# Reshaping a minibinder against a histidine kinase domain

The binder covers a long, largely hydrophobic face formed by the target's helices, with charged residues along its edges. The target is a signal transduction histidine kinase dimerisation/phosphoacceptor domain-containing protein from Chloroflexota.

Target sequence: MSDLWHMPEPSELSEPFVLPPLSQQPSRTEVAALLSAIKHDLVGLMQVMKIGLELLVREDLERDSAQEVLALIQENVERGFAYTRALEELVRQFRDEAS

Starting binder, 79 residues: DPISREEWERRIRQLIVDIFKVMGESLIALSEDDPEYAERISEIVPEGIEAAESGPEGVLKPIEQLEEILEEIIKELLR

Here is the predicted structure of the unmutated complex.
Amino acid sequence: MSDLWHMPEPSELSEPFVLPPLSQQPSRTEVAALLSAIKHDLVGLMQVMKIGLELLVREDLERDSAQEVLALIQENVERGFAYTRALEELVRQFRDEAS
Amino acid sequence: DPISREEWERRIRQLIVDIFKVMGESLIALSEDDPEYAERISEIVPEGIEAAESGPEGVLKPIEQLEEILEEIIKELLR
Repeated sequence: MSDLWHMPEPSELSEPFVLPPLSQQPSRTEVAALLSAIKHDLVGLMQVMKIGLELLVREDLERDSAQEVLALIQENVERGFAYTRALEELVRQFRDEAS
Repeated sequence: DPISREEWERRIRQLIVDIFKVMGESLIALSEDDPEYAERISEIVPEGIEAAESGPEGVLKPIEQLEEILEEIIKELLR
């Protein structure tokens, strides 16, 4: 099955992120899972930057291949921005509840 | 429809610039606004942005510096 992502408009990414239910005193396992998700998203954005750099410095890429990779990068970046903003909100809420 | 090479490169450069900005904000927030991390990130992000716009090979070092900071912050949060 092919799952093709459409590039969302930034306004479409304004849908509220549904927070997972957290215990009033979250466990170390819940905290570790949240941090693992944040790390995964940030590592993904760094990988996109490295791909973008490769596209800028490689002169041997065919134009059709470059356009395909650009579309993939744009899709990943928009998704990564939405997830990163949602995860930052979770971290902020966790800090506020702990205080 | 195909776009020019120059427009294609402009879009990639802008994308890299946008990622540096989001990454800087995210890492500072994840560090809980630790002033030493914020200082390091605030020096790295503008260097990455300038490199993306003028000498894109220079982008790699700022990316690697942010990777190192991410690993440091995650280790501290998980200890």

The binder meets this face mainly through helices 1 and 3. Each variant is built on the template, the best design so far, and compared with it. All structures and effects on binding are computed, and none has been tested experimentally.

## 1. E to W at position 25, E to M at position 67

Binder E25 grazes target E88, while binder E67 packs against target M46 and forms a salt bridge with K50. The pair is expected to weaken the complex greatly and is dropped. No reliable pose emerges, so neither substitution can be singled out.

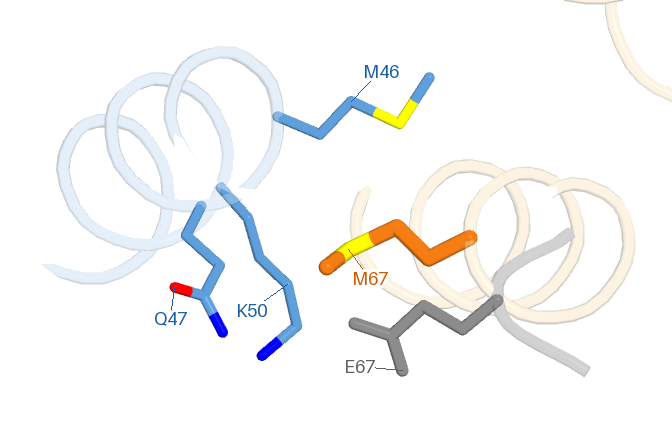
E to M at position 67 beside target M46, Q47 and K50, with the old side chain gray, the new one orange and target residues blue. Here and below, any dashes link polar atoms that lie close in one sampled model; the text follows the consensus of the predictions, so the two can differ.

## 2. S to L at position 26, E to Q at position 67

Binder S26 hydrogen-bonds to target E88, and binder E67 pairs with target K50. Predicted binding is worse, so the template stays. The leucine reaches target L42, Y83, T84 and L87, and the glutamine keeps M46, but both polar links disappear. Their loss may outweigh the added packing.

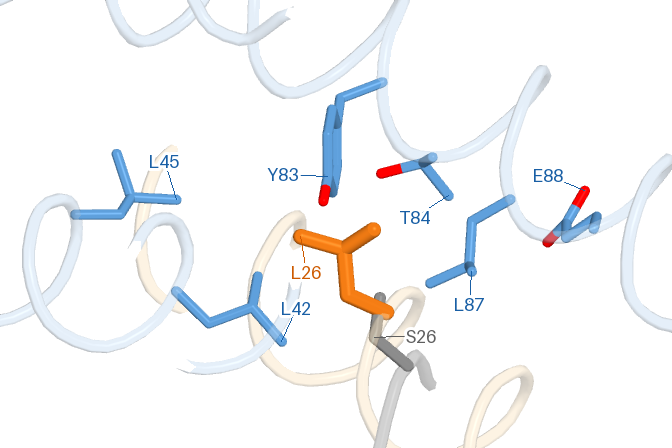
S to L at position 26, with target L42, Y83, T84, L87 and E88.

## 3. E to R at position 9, M to V at position 23

Binder E9 rests on target L56, and binder M23 on target L42, L45 and M46. The binder is now predicted to bind more readily, and this variant becomes the template.

The arginine adds a hydrogen bond to the backbone of target L56, although binder R5 loses one to target R58. The valine keeps L45 and M46 but gives up L42. The new bond or the more compact side chain could explain the gain.

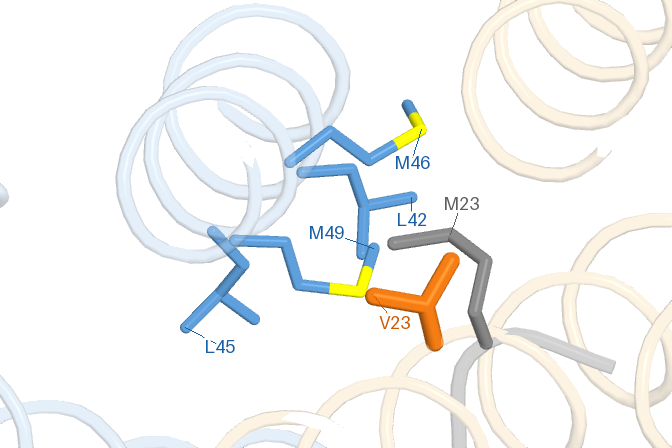
M to V at position 23, with target L42, L45, M46 and M49.

## 4. W to M at position 8

Binder W8 packs against target L55, L61 and A66 and hydrogen-bonds to the A66 backbone. With methionine, modeled binding improves, and the substitution is carried forward. The new side chain lies on target A66 and Q67. A flexible chain may fit this end of the face more easily than a rigid indole.

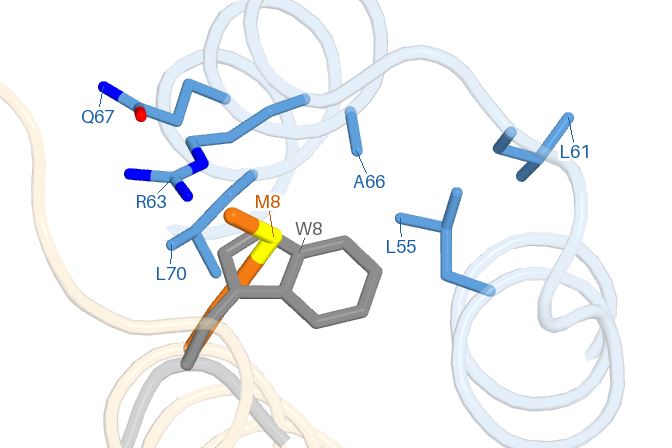
W to M at position 8, with target L55, L61, A66 and Q67.

## 5. A to V at position 29

Binder A29 sits against target E88. Valine is expected to leave the complex about as stable, and is not kept. It also reaches target L87 and V91, so there seems to be room here but little reward for filling it.

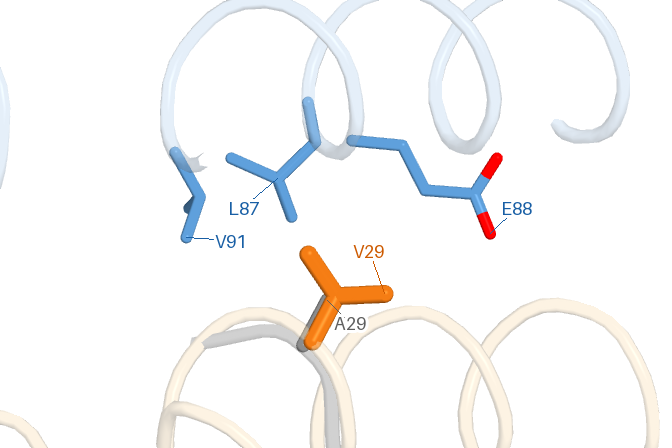
A to V at position 29, with target L87, E88 and V91.

## 6. I to V at position 19

Binder I19 nestles among target L45, V48, M49 and V77. This variant's computed binding is worse, and isoleucine stays. Valine, one carbon shorter, no longer reaches target V48, probably leaving a gap in the hydrophobic center.

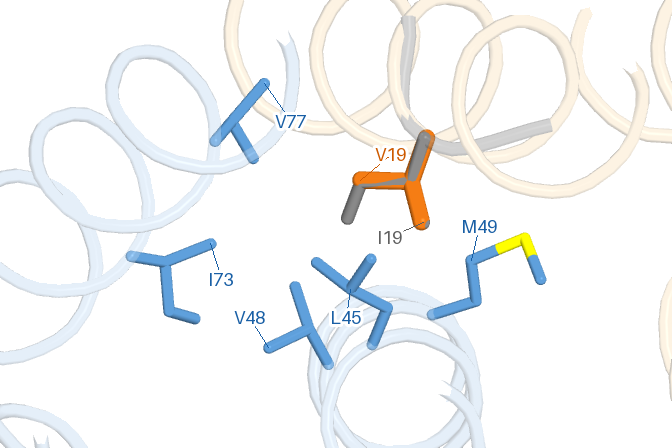
I to V at position 19, with target L45, V48, M49 and V77.

## 7. L to F at position 30, L to W at position 66

Binder L30 packs against target I38, and binder L66 only brushes target M46. The binder is predicted to bind far less readily, and both substitutions are discarded. The model finds no convincing placement. Crowding by either aromatic ring is plausible, though unproven.

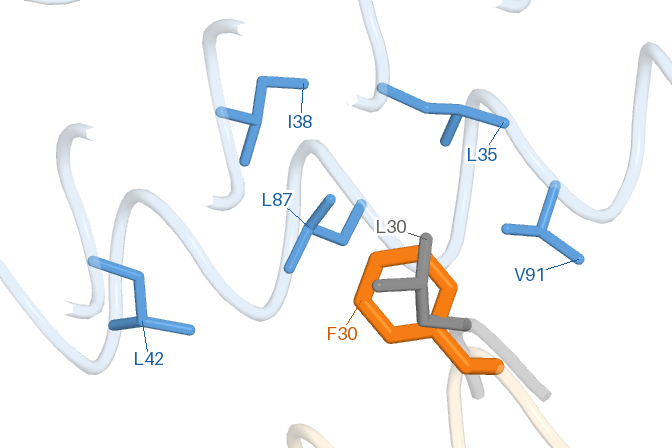
L to F at position 30, with target L35, I38, L42, L87 and V91.

## 8. E to Y at position 32

Binder E32, in a loop, lightly touches target V91 and R95. With tyrosine, predicted binding holds steady, and the template stays. The new residue packs on both and makes a backbone hydrogen bond with R95, but such peripheral contacts apparently add little.

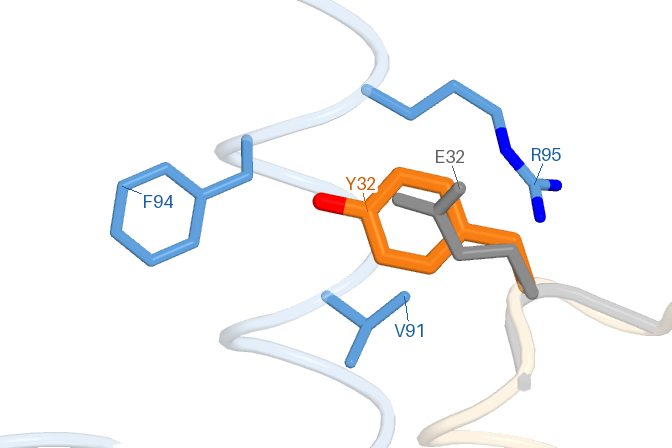
E to Y at position 32, with target V91, F94 and R95.

## 9. I to A at position 63, L to G at position 77

Binder I63 lies against target M49 and K50, and binder L77 against target L35. The pair is expected to leave binding roughly unchanged and is not adopted. Both smaller residues retain only glancing contact, while binder L60 picks up target L53. Neither original side chain seems essential.

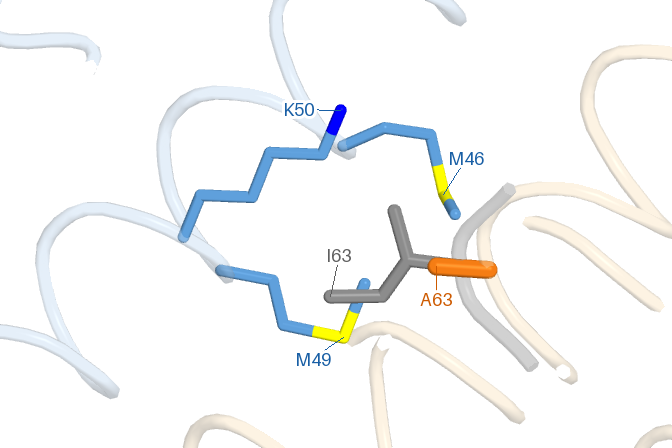
I to A at position 63, with target M46, M49 and K50.

## 10. E to Q at position 57

Binder E57 skims target L53 and V57. The variant is comparable to the template in predicted binding and is set aside. Glutamine makes the same faint contacts, suggesting that the charge matters little.

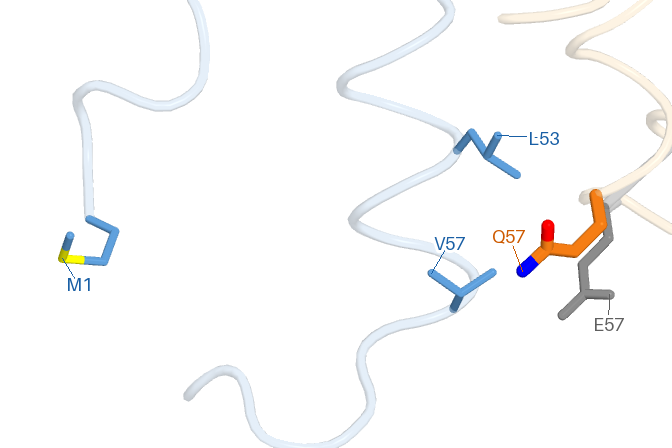
E to Q at position 57, with target L53 and V57.

## 11. L to K at position 70

Binder L70 packs against target K39, L42 and M46. Modeled binding becomes far weaker, so leucine stays. No dependable pose results, but burying a positive charge among hydrophobic residues, close to target K39, is a likely cause.

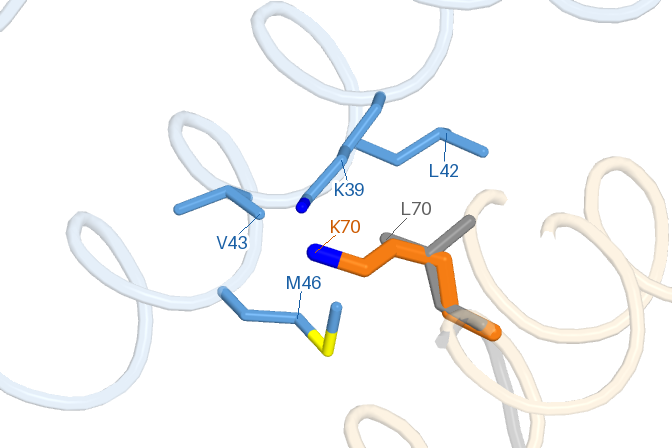
L to K at position 70, laid onto the template's pose, with target K39, L42, V43 and M46.

## 12. L to P at position 66

Binder L66 has only marginal contact with target M46. With proline, predicted binding weakens sharply, and the variant is dropped. The complex cannot be modeled with confidence. Proline lacks the amide hydrogen needed for helical hydrogen bonding, so it probably disrupts helix 3.

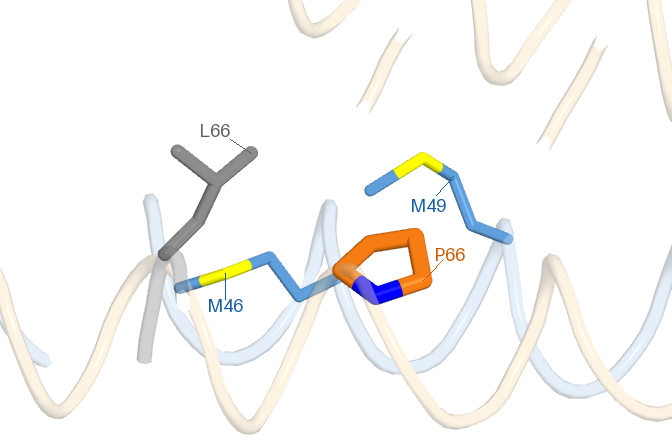
L to P at position 66, laid onto the template's pose, with target M46 and M49.

## 13. D to P at position 18

Binder D18 rests on target V77 and F81. Proline is expected to weaken the complex greatly and is rejected. It scarcely reaches F81, the pose shifts, and binder R9 and I12 lose their packing on target L56 and G52, respectively. A distorted helix 1 would explain such distant effects.

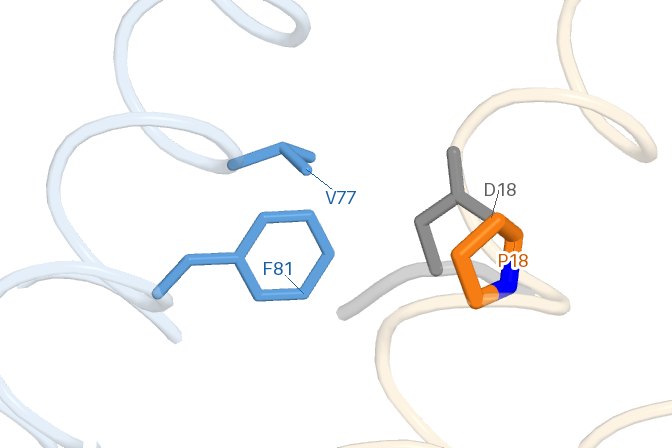
D to P at position 18, with target V77 and F81.

## 14. F to L at position 20

Binder F20 packs against target M49. Computed binding is worse than the template's, so phenylalanine stays. Leucine still touches M49, and the contacts give no clear explanation. The broader ring may cover the methionine better or support the binder's own core.

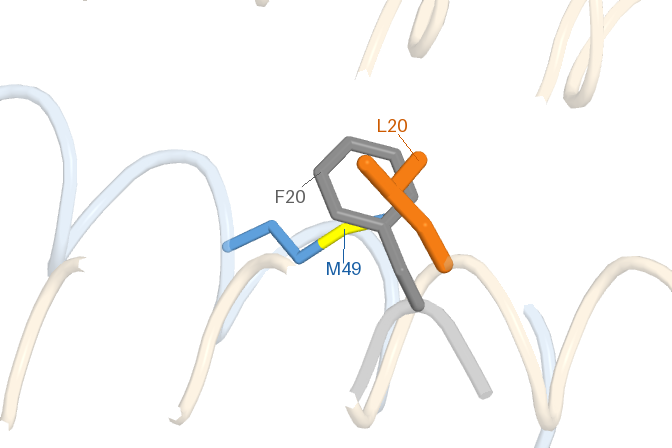
F to L at position 20, with target M49.

## 15. R to M at position 11, L to I at position 30

Binder R11 leans on target L70, and binder L30 on target I38. The binder is predicted to bind much as before, and the template stays. Both replacements keep their partners, suggesting that nonpolar chains of similar length serve equally well.

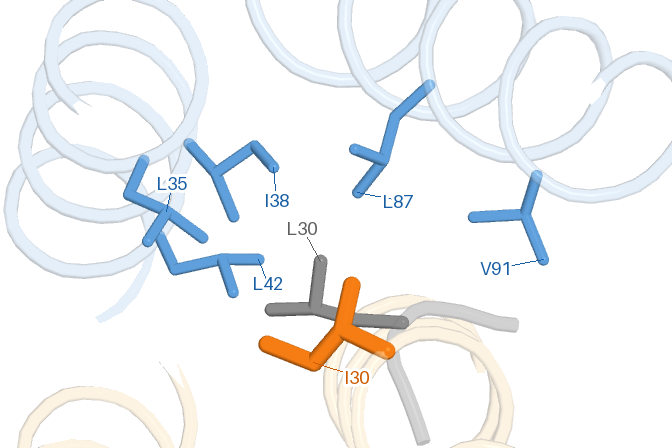
L to I at position 30, with target L35, I38, L42, L87 and V91.

## 16. L to A at position 15

Binder L15 contacts target L70, I73, Q74 and V77. With alanine, predicted binding improves, and this variant becomes the template. Alanine only grazes I73 and V77, while binder M8 gains target L70 and binder L60 moves from target K50 to L53. Removing bulk may let the helices settle more comfortably.

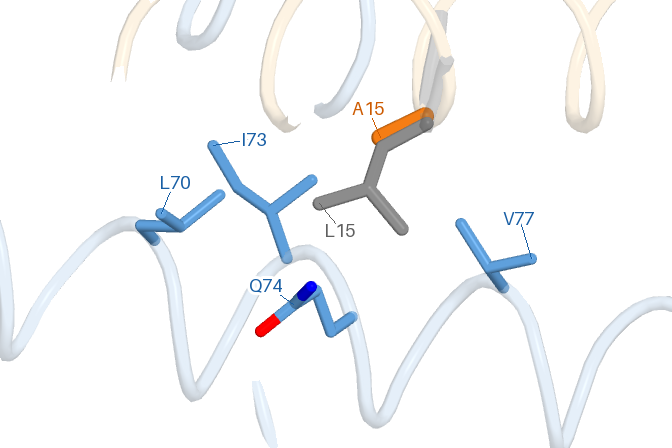
L to A at position 15, with target L70, I73, Q74 and V77.

## 17. E to Q at position 57

In the current template, binder E57 packs against target V57. Glutamine is expected to leave the complex essentially unchanged and is not kept. It preserves that contact, again suggesting that the charge is dispensable.

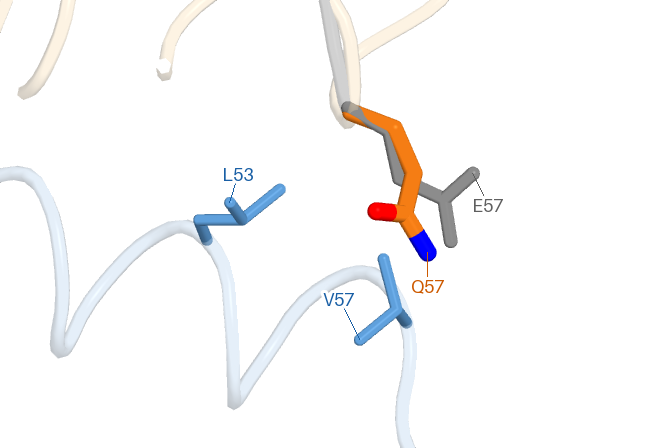
E to Q at position 57, with target L53 and V57.

## 18. L to A at position 66

Binder L66 still only brushes target M46. This variant's predicted binding is worse, so leucine stays. Alanine packs on M46, but binder V23 loses target L45, and binder V59 and L60 lose target L53. Leucine probably braces the binder's helices, which would also fit the results with tryptophan and proline.

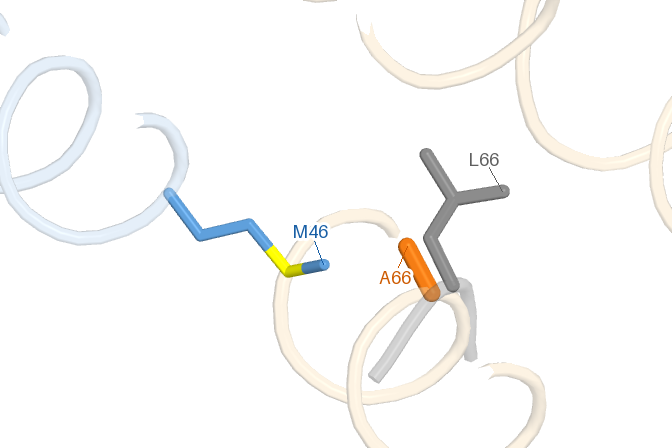
L to A at position 66, with target M46.

## The best design

The best design carries W to M at position 8, E to R at position 9, L to A at position 15 and M to V at position 23. Its predicted binding is far better than the starting binder's, and its interface is modeled with confidence.

Final sequence: DPISREEMRRRIRQAIVDIFKVVGESLIALSEDDPEYAERISEIVPEGIEAAESGPEGVLKPIEQLEEILEEIIKELLR

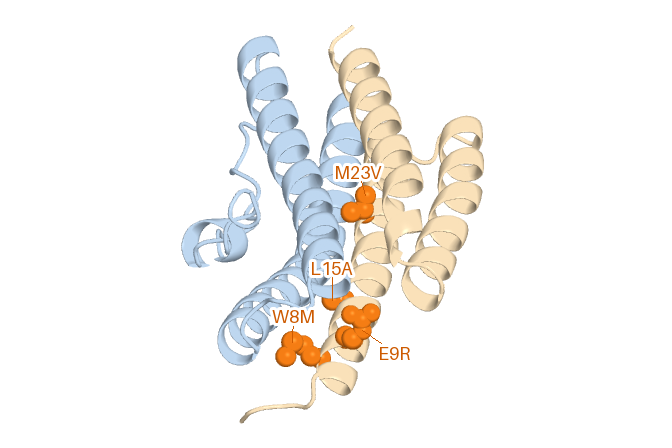
The final complex, with the target pale blue, the binder pale orange and the side chains that differ from the start as orange spheres.

## What this target wants

The predictions favor a well-fitted hydrophobic center over sheer bulk. On the binder, that means isoleucine at 19 reaching target V48, phenylalanine at 20 over target M49, and leucine at 70 by target L42, with leucine at 66 as a likely brace. Binder I12, I16, I74 and L78 extend the packing but were never varied.

Along helix 1, the models prefer methionine to tryptophan at 8 and alanine to leucine at 15. Arginine at 9 and valine at 23 are favored as a pair. Binder S26, hydrogen-bonded to target T84 in the final model, and binder E67, paired with target K50, look worth keeping, although neither was changed alone. Binder positions 11, 29, 32, 57, 63 and 77 tolerate the substitutions tried, as does 30 with isoleucine.

The predictions argue against proline within the helices, a positive charge at 70, trimming 19, 20 or 66, and introducing large aromatics at 30 and 66 together.